Designing a nanobody against PemK

How can a binder grip a surface where acidic side chains crowd around an aromatic ring? Burying a carboxylate costs it its water, so it needs hydrogen bonds or a positive charge in return, while the ring calls for nonpolar contact. This site on the bacterial growth inhibitor PemK poses both demands together.

Target sequence: MGLSQYDVCLVQLDPTVGKEIKKTRPCLILSPDEMNEFSHTIIIAPMTTKDHLEIPTRIRTKFQKKIGWIALDQLGSIDKRRITKTLGAINRTCISKIKAVLKEMLID

Starting nanobody (VHH) sequence: QVQLVESGGALVQPGGSLRLSCAASGFTISGRFLRWYRQAPGKEREWVAGMSGYDSRTSYEDSVKGRFTISRDDARNTVYLQMNSLKPEDTAVYYCNVKVDEHYWGQGTQVTVSS

Here is the predicted structure of the unmutated complex.
């Protein structure tokens, strides 16, 4: 599967203990392409429909005609096997905002 | 100014071979992650092969593994896809892709495998 940095993908939620769960959640790929292609895990941030305007690490975006928020405060590592589909790139203007927030959170 | 131009698509018989080229301009392919995609009529674009810019490691979609080979020639600034043992299911428009500041795509080259 071709996994590119700043693309949106669908990630299968972990099964509930003793039950099979099929629900997926959109997530933004944050890891670089080398990690995405050759490591067992990638770094993602989940996307949510809940409006958290007071949380500076959450970035409003429009993707596939729907409004959502990229929850950079919830970034994490996942096993690539949980990825079921890729949906295409996030808006370029969002990428600039994402980089700025990540730099403030993690680097500066 | 970033441009990718695919070429080499043709009509071939099942079991045949074809080599696609993707000429890049406006950037150098050295150090960049390089990919091939394909899109059959009425289907979504699907990933086919990828190649690391640093160590030349390659990866392939399961259905093409062992039949297709991605390669590059940095001196010519060109990416290749060698396609062997072609099947009717390989019929598609083939695109090369690179991400510089954003994803760039060529116009595609048509591959038709006719039984």
């Amino acid at each position: 599967m071709g996994l590119s940095q700043y693309d949106v993908c669908l990630v299968q939620l972990d099964p509930t203990v003793g039950k099979e769960i099929k629900k997926t959640r959109p997530c933004l790929i944050l890891s670089p392409d080398e990690m995405n292609e050759f490591s067992h895990t990638i770094i993602i941030a989940p996307m949510t429909t809940k409006d958290h305007l007071e949380i500076p690490t959450r970035i409003r975006t429009k993707f596939q005609k729907k409004i959502g928020w990229i929850a950079l405060d919830q970034l994490g590592s996942i096993d690539k096997r949980r990825i079921t589909k890729t949906l295409g790139a996030i808006n370029r203007t969002c990428i600039s905002k994402i980089k700025a927030v990540l730099k403030e959170m993690l680097i500066d | 100014q970033v441009q990718l131009v695919e070429s080499g698509g043709a009509l071939v018989q099942p079991g045949g071979s074809l080599r696609l080229s993707c000429a890049a301009s406006g950037f150098t392919i050295s150090g960049r992650f390089l990919r091939w995609y394909r899109q059959a009529p009425g289907k979504e674009r699907e990933w086919v092969a990828g190649m690391s810019g640093y160590d030349s490691r390659t990866s392939y979609e399961d259905s093409v593994k062992g039949r297709f080979t991605i390669s590059r020639d940095d001196a010519r600034n060109t990416v290749y896809l060698q396609m062997n043992s072609l099947k009717p299911e390989d019929t598609a428009v083939y695109y090369c892709n690179v991400k510089v500041d954003e994803h760039y795509w060529g116009q595609g080259t048509q591959v038709t495998v006719s039984s």

Numbering runs sequentially along each chain and follows no antibody scheme. The target presents Asp33, Glu34, Glu37, Phe38 and Arg92 in helices, Met1 to Ser4, Tyr6 and Lys85 in strands, and Gln5 in a loop. The starting nanobody meets the acids and the ring mainly with its CDR1 and CDR2 loops, while CDR3 reaches toward Gln5 and Arg92.

All structures and binding effects described here come from computation, and none is a laboratory measurement. A script chooses the swaps, and each design is built from and compared with the best so far, called the incumbent.

1. The predicted effect of S52Y, K99R and H103Q on binding, judged against the incumbent, is a large reduction. Beforehand, Ser52 in CDR2 hydrogen-bonds to the target's Glu34 and lies against Phe38, while Lys99 and His103 in CDR3 bond to the target's Gln5 backbone and Asp7, respectively. The variant has no reliable bound structure. Tyrosine may be too bulky for the serine's place, but the three swaps cannot be separated.

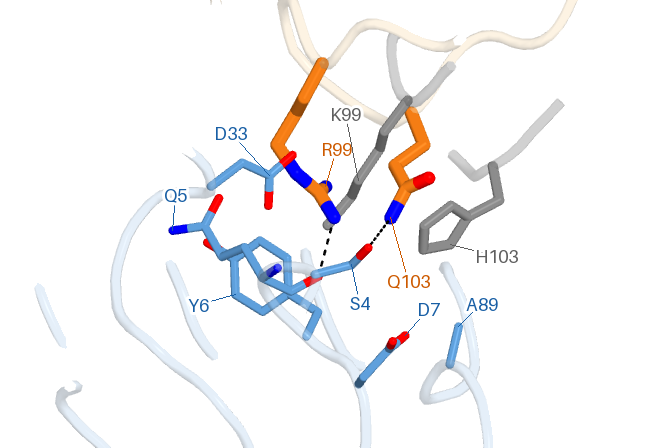
K99R and H103Q beside target residues Ser4 to Asp7 and Asp33, with old side chains in gray, new ones in orange and the target's in blue. Throughout, dashed lines are the polar contacts of just the one model drawn; the description keeps to bonds found in a majority of the models.

2. Here F33R, Y54E and R57P lower predicted binding sharply. In the incumbent, Phe33 of CDR1 covers the target's Asp33, Glu34, Glu37 and Phe38; in CDR2, Tyr54 rests on the target's Glu34 and Arg57 on its Phe38. No convincing complex emerges after the swaps. A new carboxylate beside Glu34 could be repelled, though any of the changes may contribute.

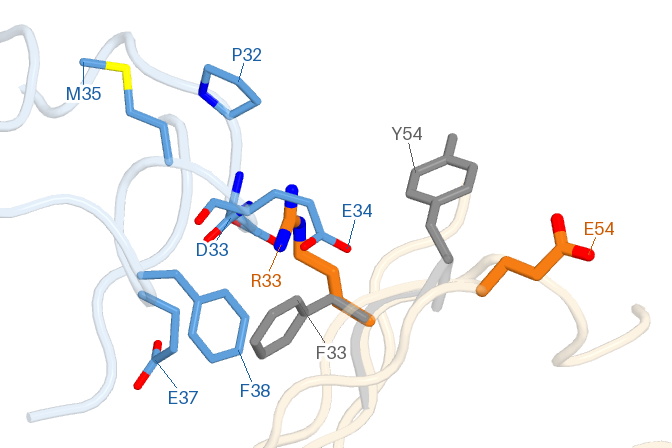
F33R and Y54E laid onto the earlier design's pose, near the target's Asp33, Glu34, Glu37 and Phe38.

3. Following T58R, K99R and E102D, predicted binding is enhanced, and this design becomes the incumbent. Arg99 keeps the lysine's hydrogen bond to the backbone of the target's Gln5, adds another to that residue and packs against Tyr6. Position 58 in CDR2 only grazes the target's Phe38, before and after, while the shorter Asp102 in CDR3 gives up a salt bridge to the target's Arg92. Arginine's broad, donor-rich tip at 99 is a plausible source of the gain, but this design does not isolate it.

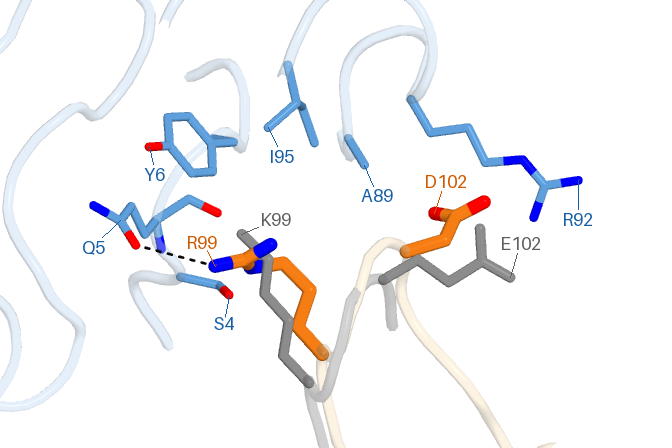
K99R and E102D with the target's Gln5, Tyr6 and Arg92.

4. The predicted verdict on the R35L variant is strongly detrimental. Arg35 in CDR1 bonds to the backbone of the target's Leu3, packs against Ser4 and forms a salt bridge with Asp33. Leucine can supply neither the hydrogen bond nor the charge, and the design has no dependable pose. This lone swap suggests that Arg35 is an anchor, linking the target's first strand to its acidic helix.

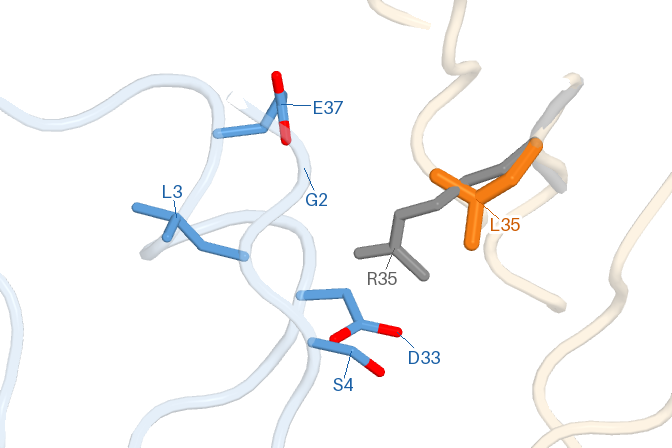
R35L laid onto the earlier design's pose, near the target's Leu3, Ser4, Asp33 and Glu37.

5. The effect of F33L, judged against the incumbent, is a predicted improvement in binding, and the swap is kept. Leucine still packs against the target's Asp33, Glu37 and Phe38, but leaves Glu34. Nearby, the binder's Arg35 moves its salt bridge from Asp33 to Glu37 and gains a hydrogen bond to Ser4, while framework Trp47 gains one to Glu37. The binder's Arg99 loses its packing on Tyr6, and His103 its bond to Asp7. The smaller side chain may let its polar neighbours settle more comfortably around Glu37.

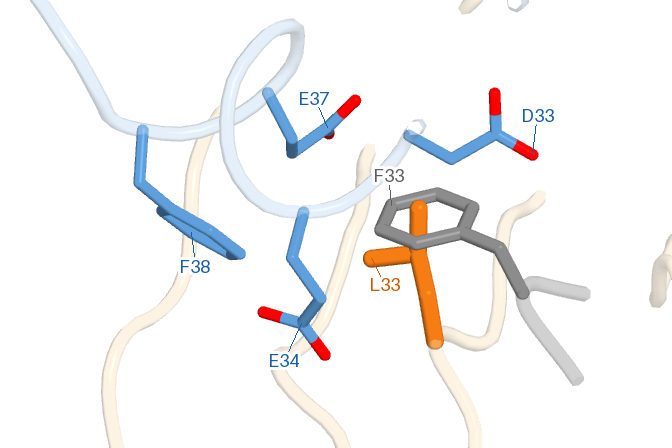
F33L with the target's Asp33, Glu34, Glu37 and Phe38.

6. Here I29L keeps predicted binding about steady, and the incumbent stays. Neither isoleucine nor leucine makes lasting contact with the target from this CDR1 position. Exchanging similar hydrophobic residues away from the interface would be expected to matter little.

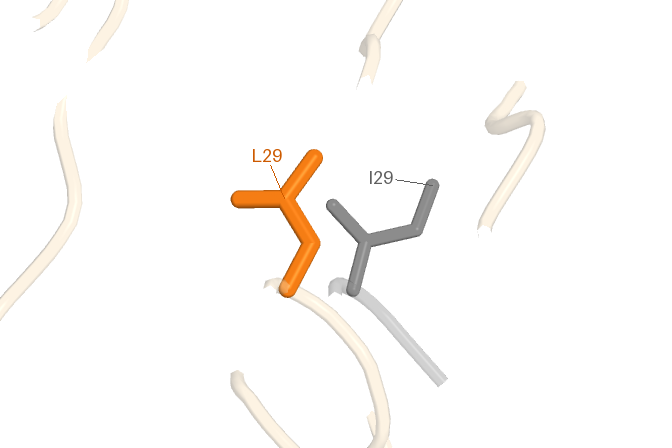
I29L, with no target residue close enough to be drawn.

7. Following R58Y, S59R and R99T, predicted binding is greatly reduced. Ser59 in CDR2 hydrogen-bonds to the target's Glu37 and packs against both it and Phe38; arginine bonds to the Glu37 backbone instead and packs only against Phe38. The incumbent's Arg99 bonds to the target's Gln5 and pairs with Asp33, whereas threonine offers only a neutral hydrogen bond to Asp33. Position 58 stays marginal. The binder's Arg35 regains its bridge to Asp33, but that apparently cannot offset the changes, of which those at 59 and 99 are the likelier causes.

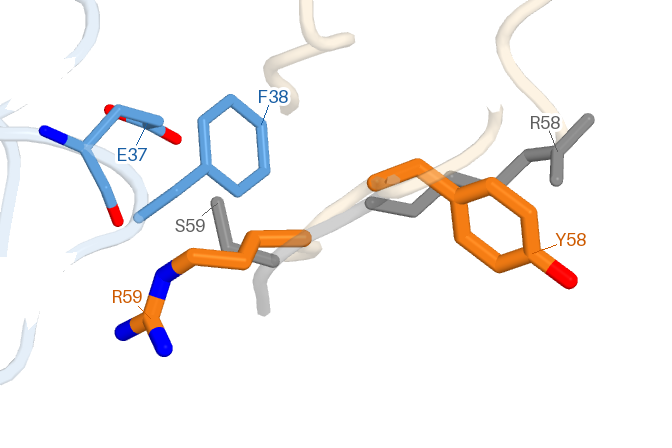
S59R and R58Y beside the target's Glu37 and Phe38.

8. The predicted verdict on the R57P variant is heavily unfavorable. Both arginine and proline pack against the target's Phe38, so the contacts alone do not explain the loss. Proline may distort CDR2 by constraining its backbone, or cover the ring less well than a long, positively charged side chain. Either way, this swap could have been enough to spoil design 2.

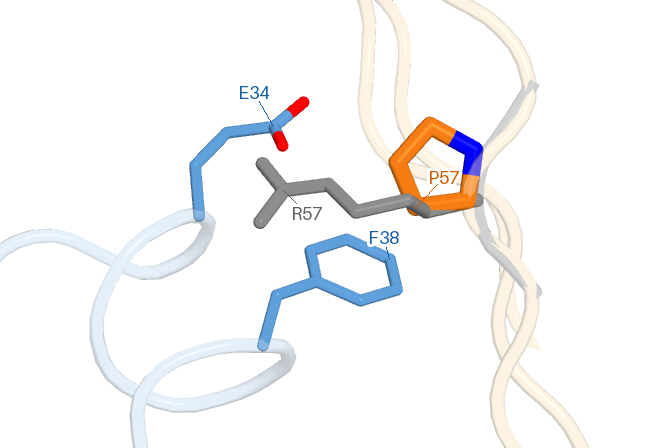
R57P near the target's Glu34 and Phe38.

9. The predicted effect of D102Y on binding, judged against the incumbent, is roughly neutral, and the swap is not kept. In this comparison Asp102 does form a salt bridge with the target's Arg92, and tyrosine replaces it with packing against the same residue. The two interactions may be worth about the same, or both may be worth little.

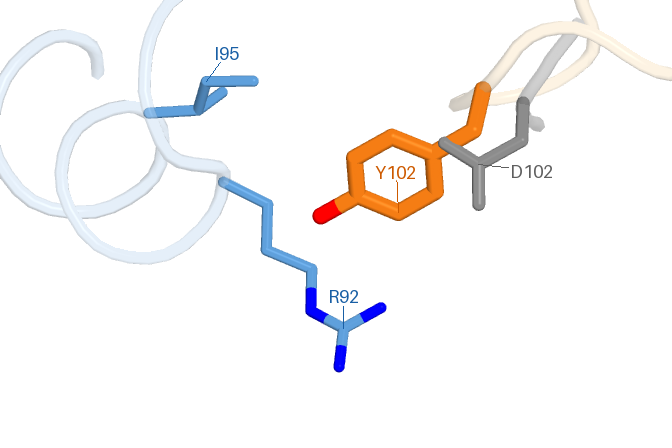
D102Y beside the target's Arg92 and Ile95.

10. Here R99K lowers predicted binding. Arg99 holds the target's Gln5 by a hydrogen bond and Asp33 by a salt bridge, while lysine merely brushes those two and Tyr6. Charge is conserved, so the difference probably lies in arginine's reach and its ability to donate hydrogen bonds in several directions. This supports a role for K99R in the gain of design 3.

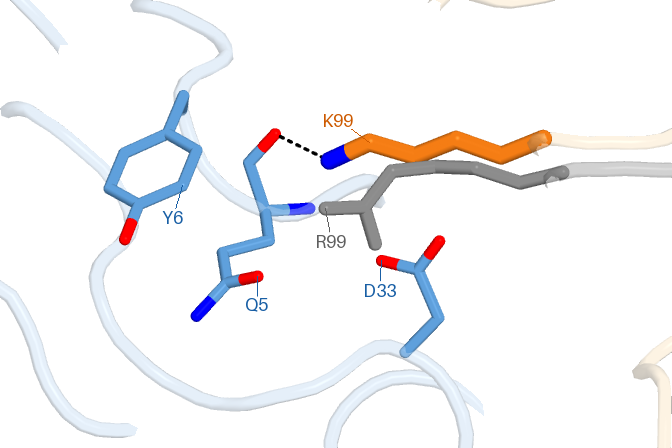
R99K with the target's Gln5, Tyr6 and Asp33.

11. Following L33I, R99K and H103W, predicted binding falls steeply. Isoleucine keeps leucine's contacts and adds the target's Glu34, but Lys99 loses the bond to Gln5 and the bridge to Asp33, and Trp103 loses the histidine's bond to the target's Ser4. Elsewhere, the binder's Arg35 lets go of Leu3 and Ser4, and Trp47 of Met1. The drop exceeds that of R99K alone, so the other swaps probably add to it, perhaps by loosening the hold on the target's first strand.

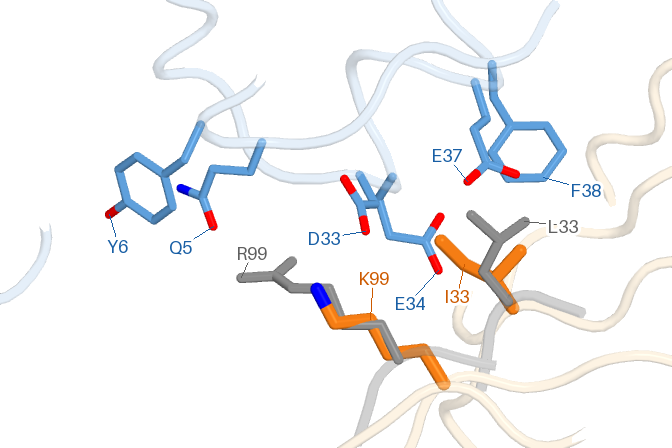
L33I and R99K with the target's Gln5, Tyr6, Asp33, Glu34, Glu37 and Phe38.

12. The predicted verdict on the M51V variant is beneficial, and it becomes the incumbent. Methionine and valine alike make only glancing contact with the target's Phe38, so the contacts leave the gain unexplained. Valine favors an extended backbone and might steady this stretch of CDR2, whose neighbouring residues bond to the target's Glu34 and Glu37.

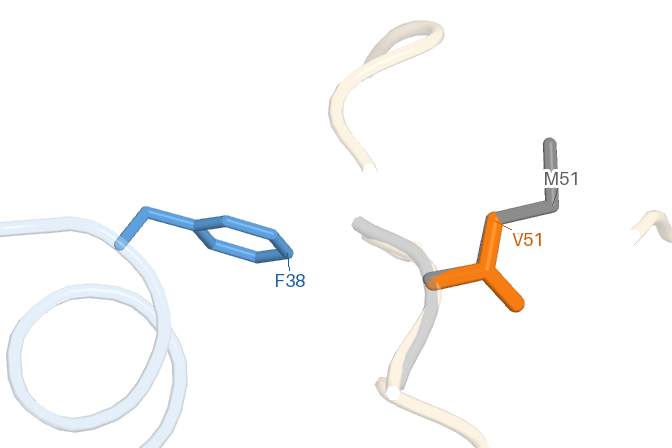
M51V near the target's Phe38.

13. The predicted effect of R58P, R99K and D101E on binding, judged against the incumbent, is a reduction. Arg99 packs against the target's Gln5 and pairs with Asp33; lysine hydrogen-bonds to Gln5 but loses the ion pair. Position 58 remains peripheral, and Glu101 in CDR3 loses the aspartate's faint contact with the target's Arg92. The result resembles that of R99K alone, so the other swaps need not be costly.

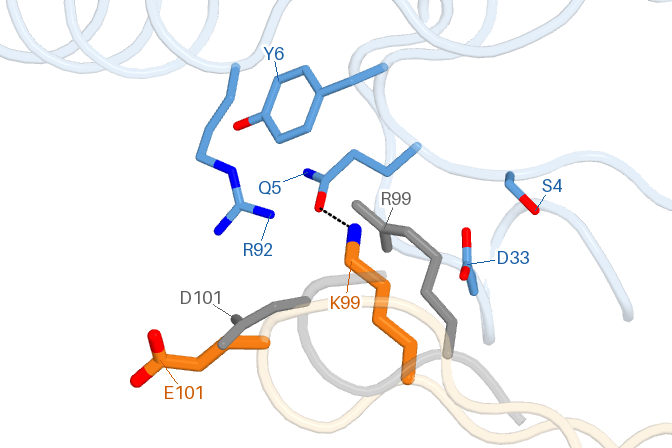
R99K and D101E with the target's Gln5, Asp33 and Arg92.

14. Here G50K lowers predicted binding severely. Gly50 in CDR2 hydrogen-bonds to the target's Glu37 through its own backbone, and with lysine no trustworthy complex is obtained. A positive charge beside an acid looks attractive, but such a close backbone approach probably leaves no room for a long side chain.

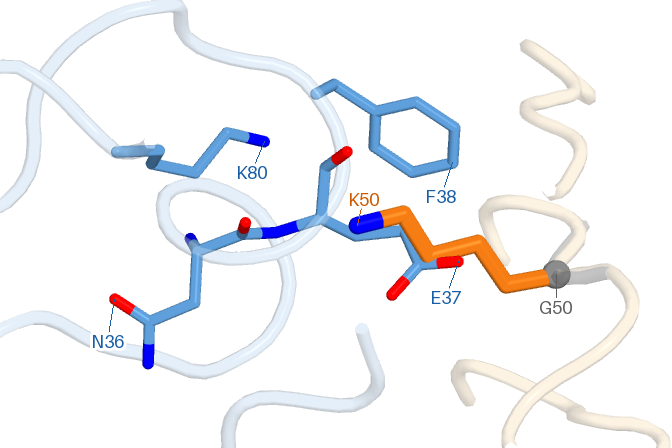
G50K laid onto the earlier design's pose, near the target's Asn36, Glu37, Phe38 and Lys80.

15. Following R57V, predicted binding is much reduced. Arg57 lies against the target's Phe38, whereas the valine variant finds no reliable pose. Since proline also fares badly, a compact nonpolar residue seems insufficient here. Arginine's length and charge may suit an aromatic ring set among acids, although both replacements also restrict the backbone.

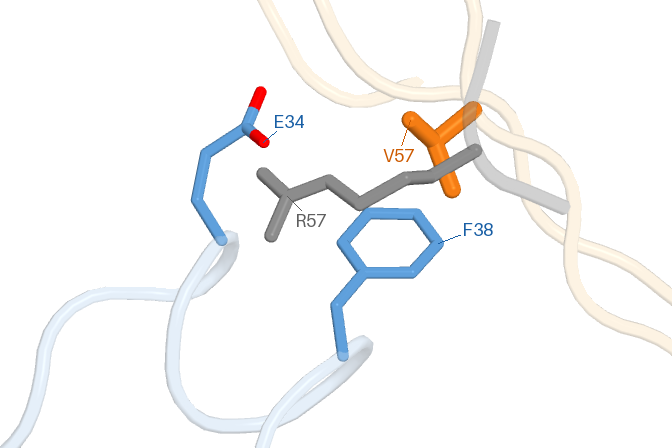
R57V near the target's Glu34 and Phe38.

16. The predicted verdict on the D102E variant is inconsequential, and the incumbent stands. Asp102 is only in faint contact with the target's Arg92 in this comparison, and the longer glutamate restores a salt bridge. Together with D102Y, this suggests that the ion pair adds little, perhaps because water competes for both charges.

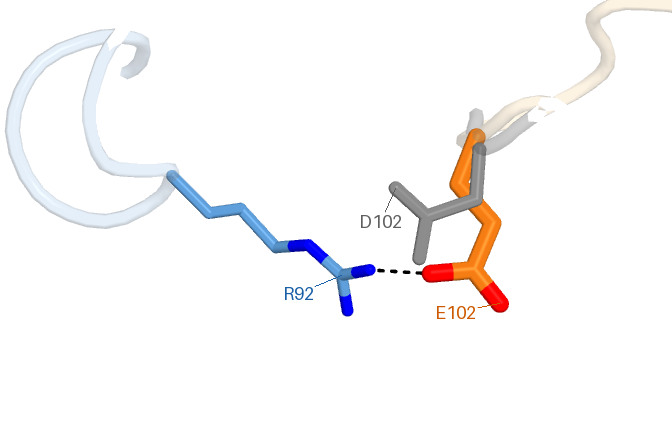
D102E beside the target's Arg92.

The best design overall is design 12, which carries F33L, M51V, T58R, K99R and E102D. It is predicted to bind far better than the starting nanobody, with moderate confidence in the modelled interface.

Final sequence: QVQLVESGGALVQPGGSLRLSCAASGFTISGRLLRWYRQAPGKEREWVAGVSGYDSRRSYEDSVKGRFTISRDDARNTVYLQMNSLKPEDTAVYYCNVRVDDHYWGQGTQVTVSS

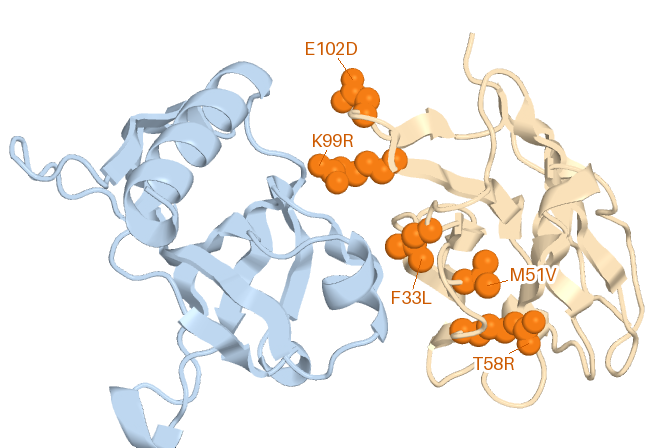
The whole final complex, with the target in pale blue, the binder in pale orange and side chains that differ from the start as orange spheres.

What does this target want from a binder? The predictions favor arginines at binder positions 35, 57 and 99: Arg35 to tie the target's Leu3 and Ser4 to Glu37, Arg57 to cover Phe38, and Arg99 to span Gln5 and Asp33. They prefer leucine to phenylalanine at binder position 33, valine to methionine at 51, and glycine to lysine at 50. Keeping the binder's small Ser52 and Ser59, along with Tyr54 and His103, also looks prudent, though these are changed only in combination. Framework Trp47, against the target's Met1, Gly2 and Glu37, and Glu44, paired with its Lys85, contribute contacts but are untested.

Binder positions 29 and 102 tolerate the swaps tried, and pursuing the target's Arg92 brings no predicted gain. The predictions argue against bulk where CDR2 approaches the acidic helix closely, against short nonpolar replacements for Arg35 or Arg57, and against treating lysine as a stand-in for Arg99.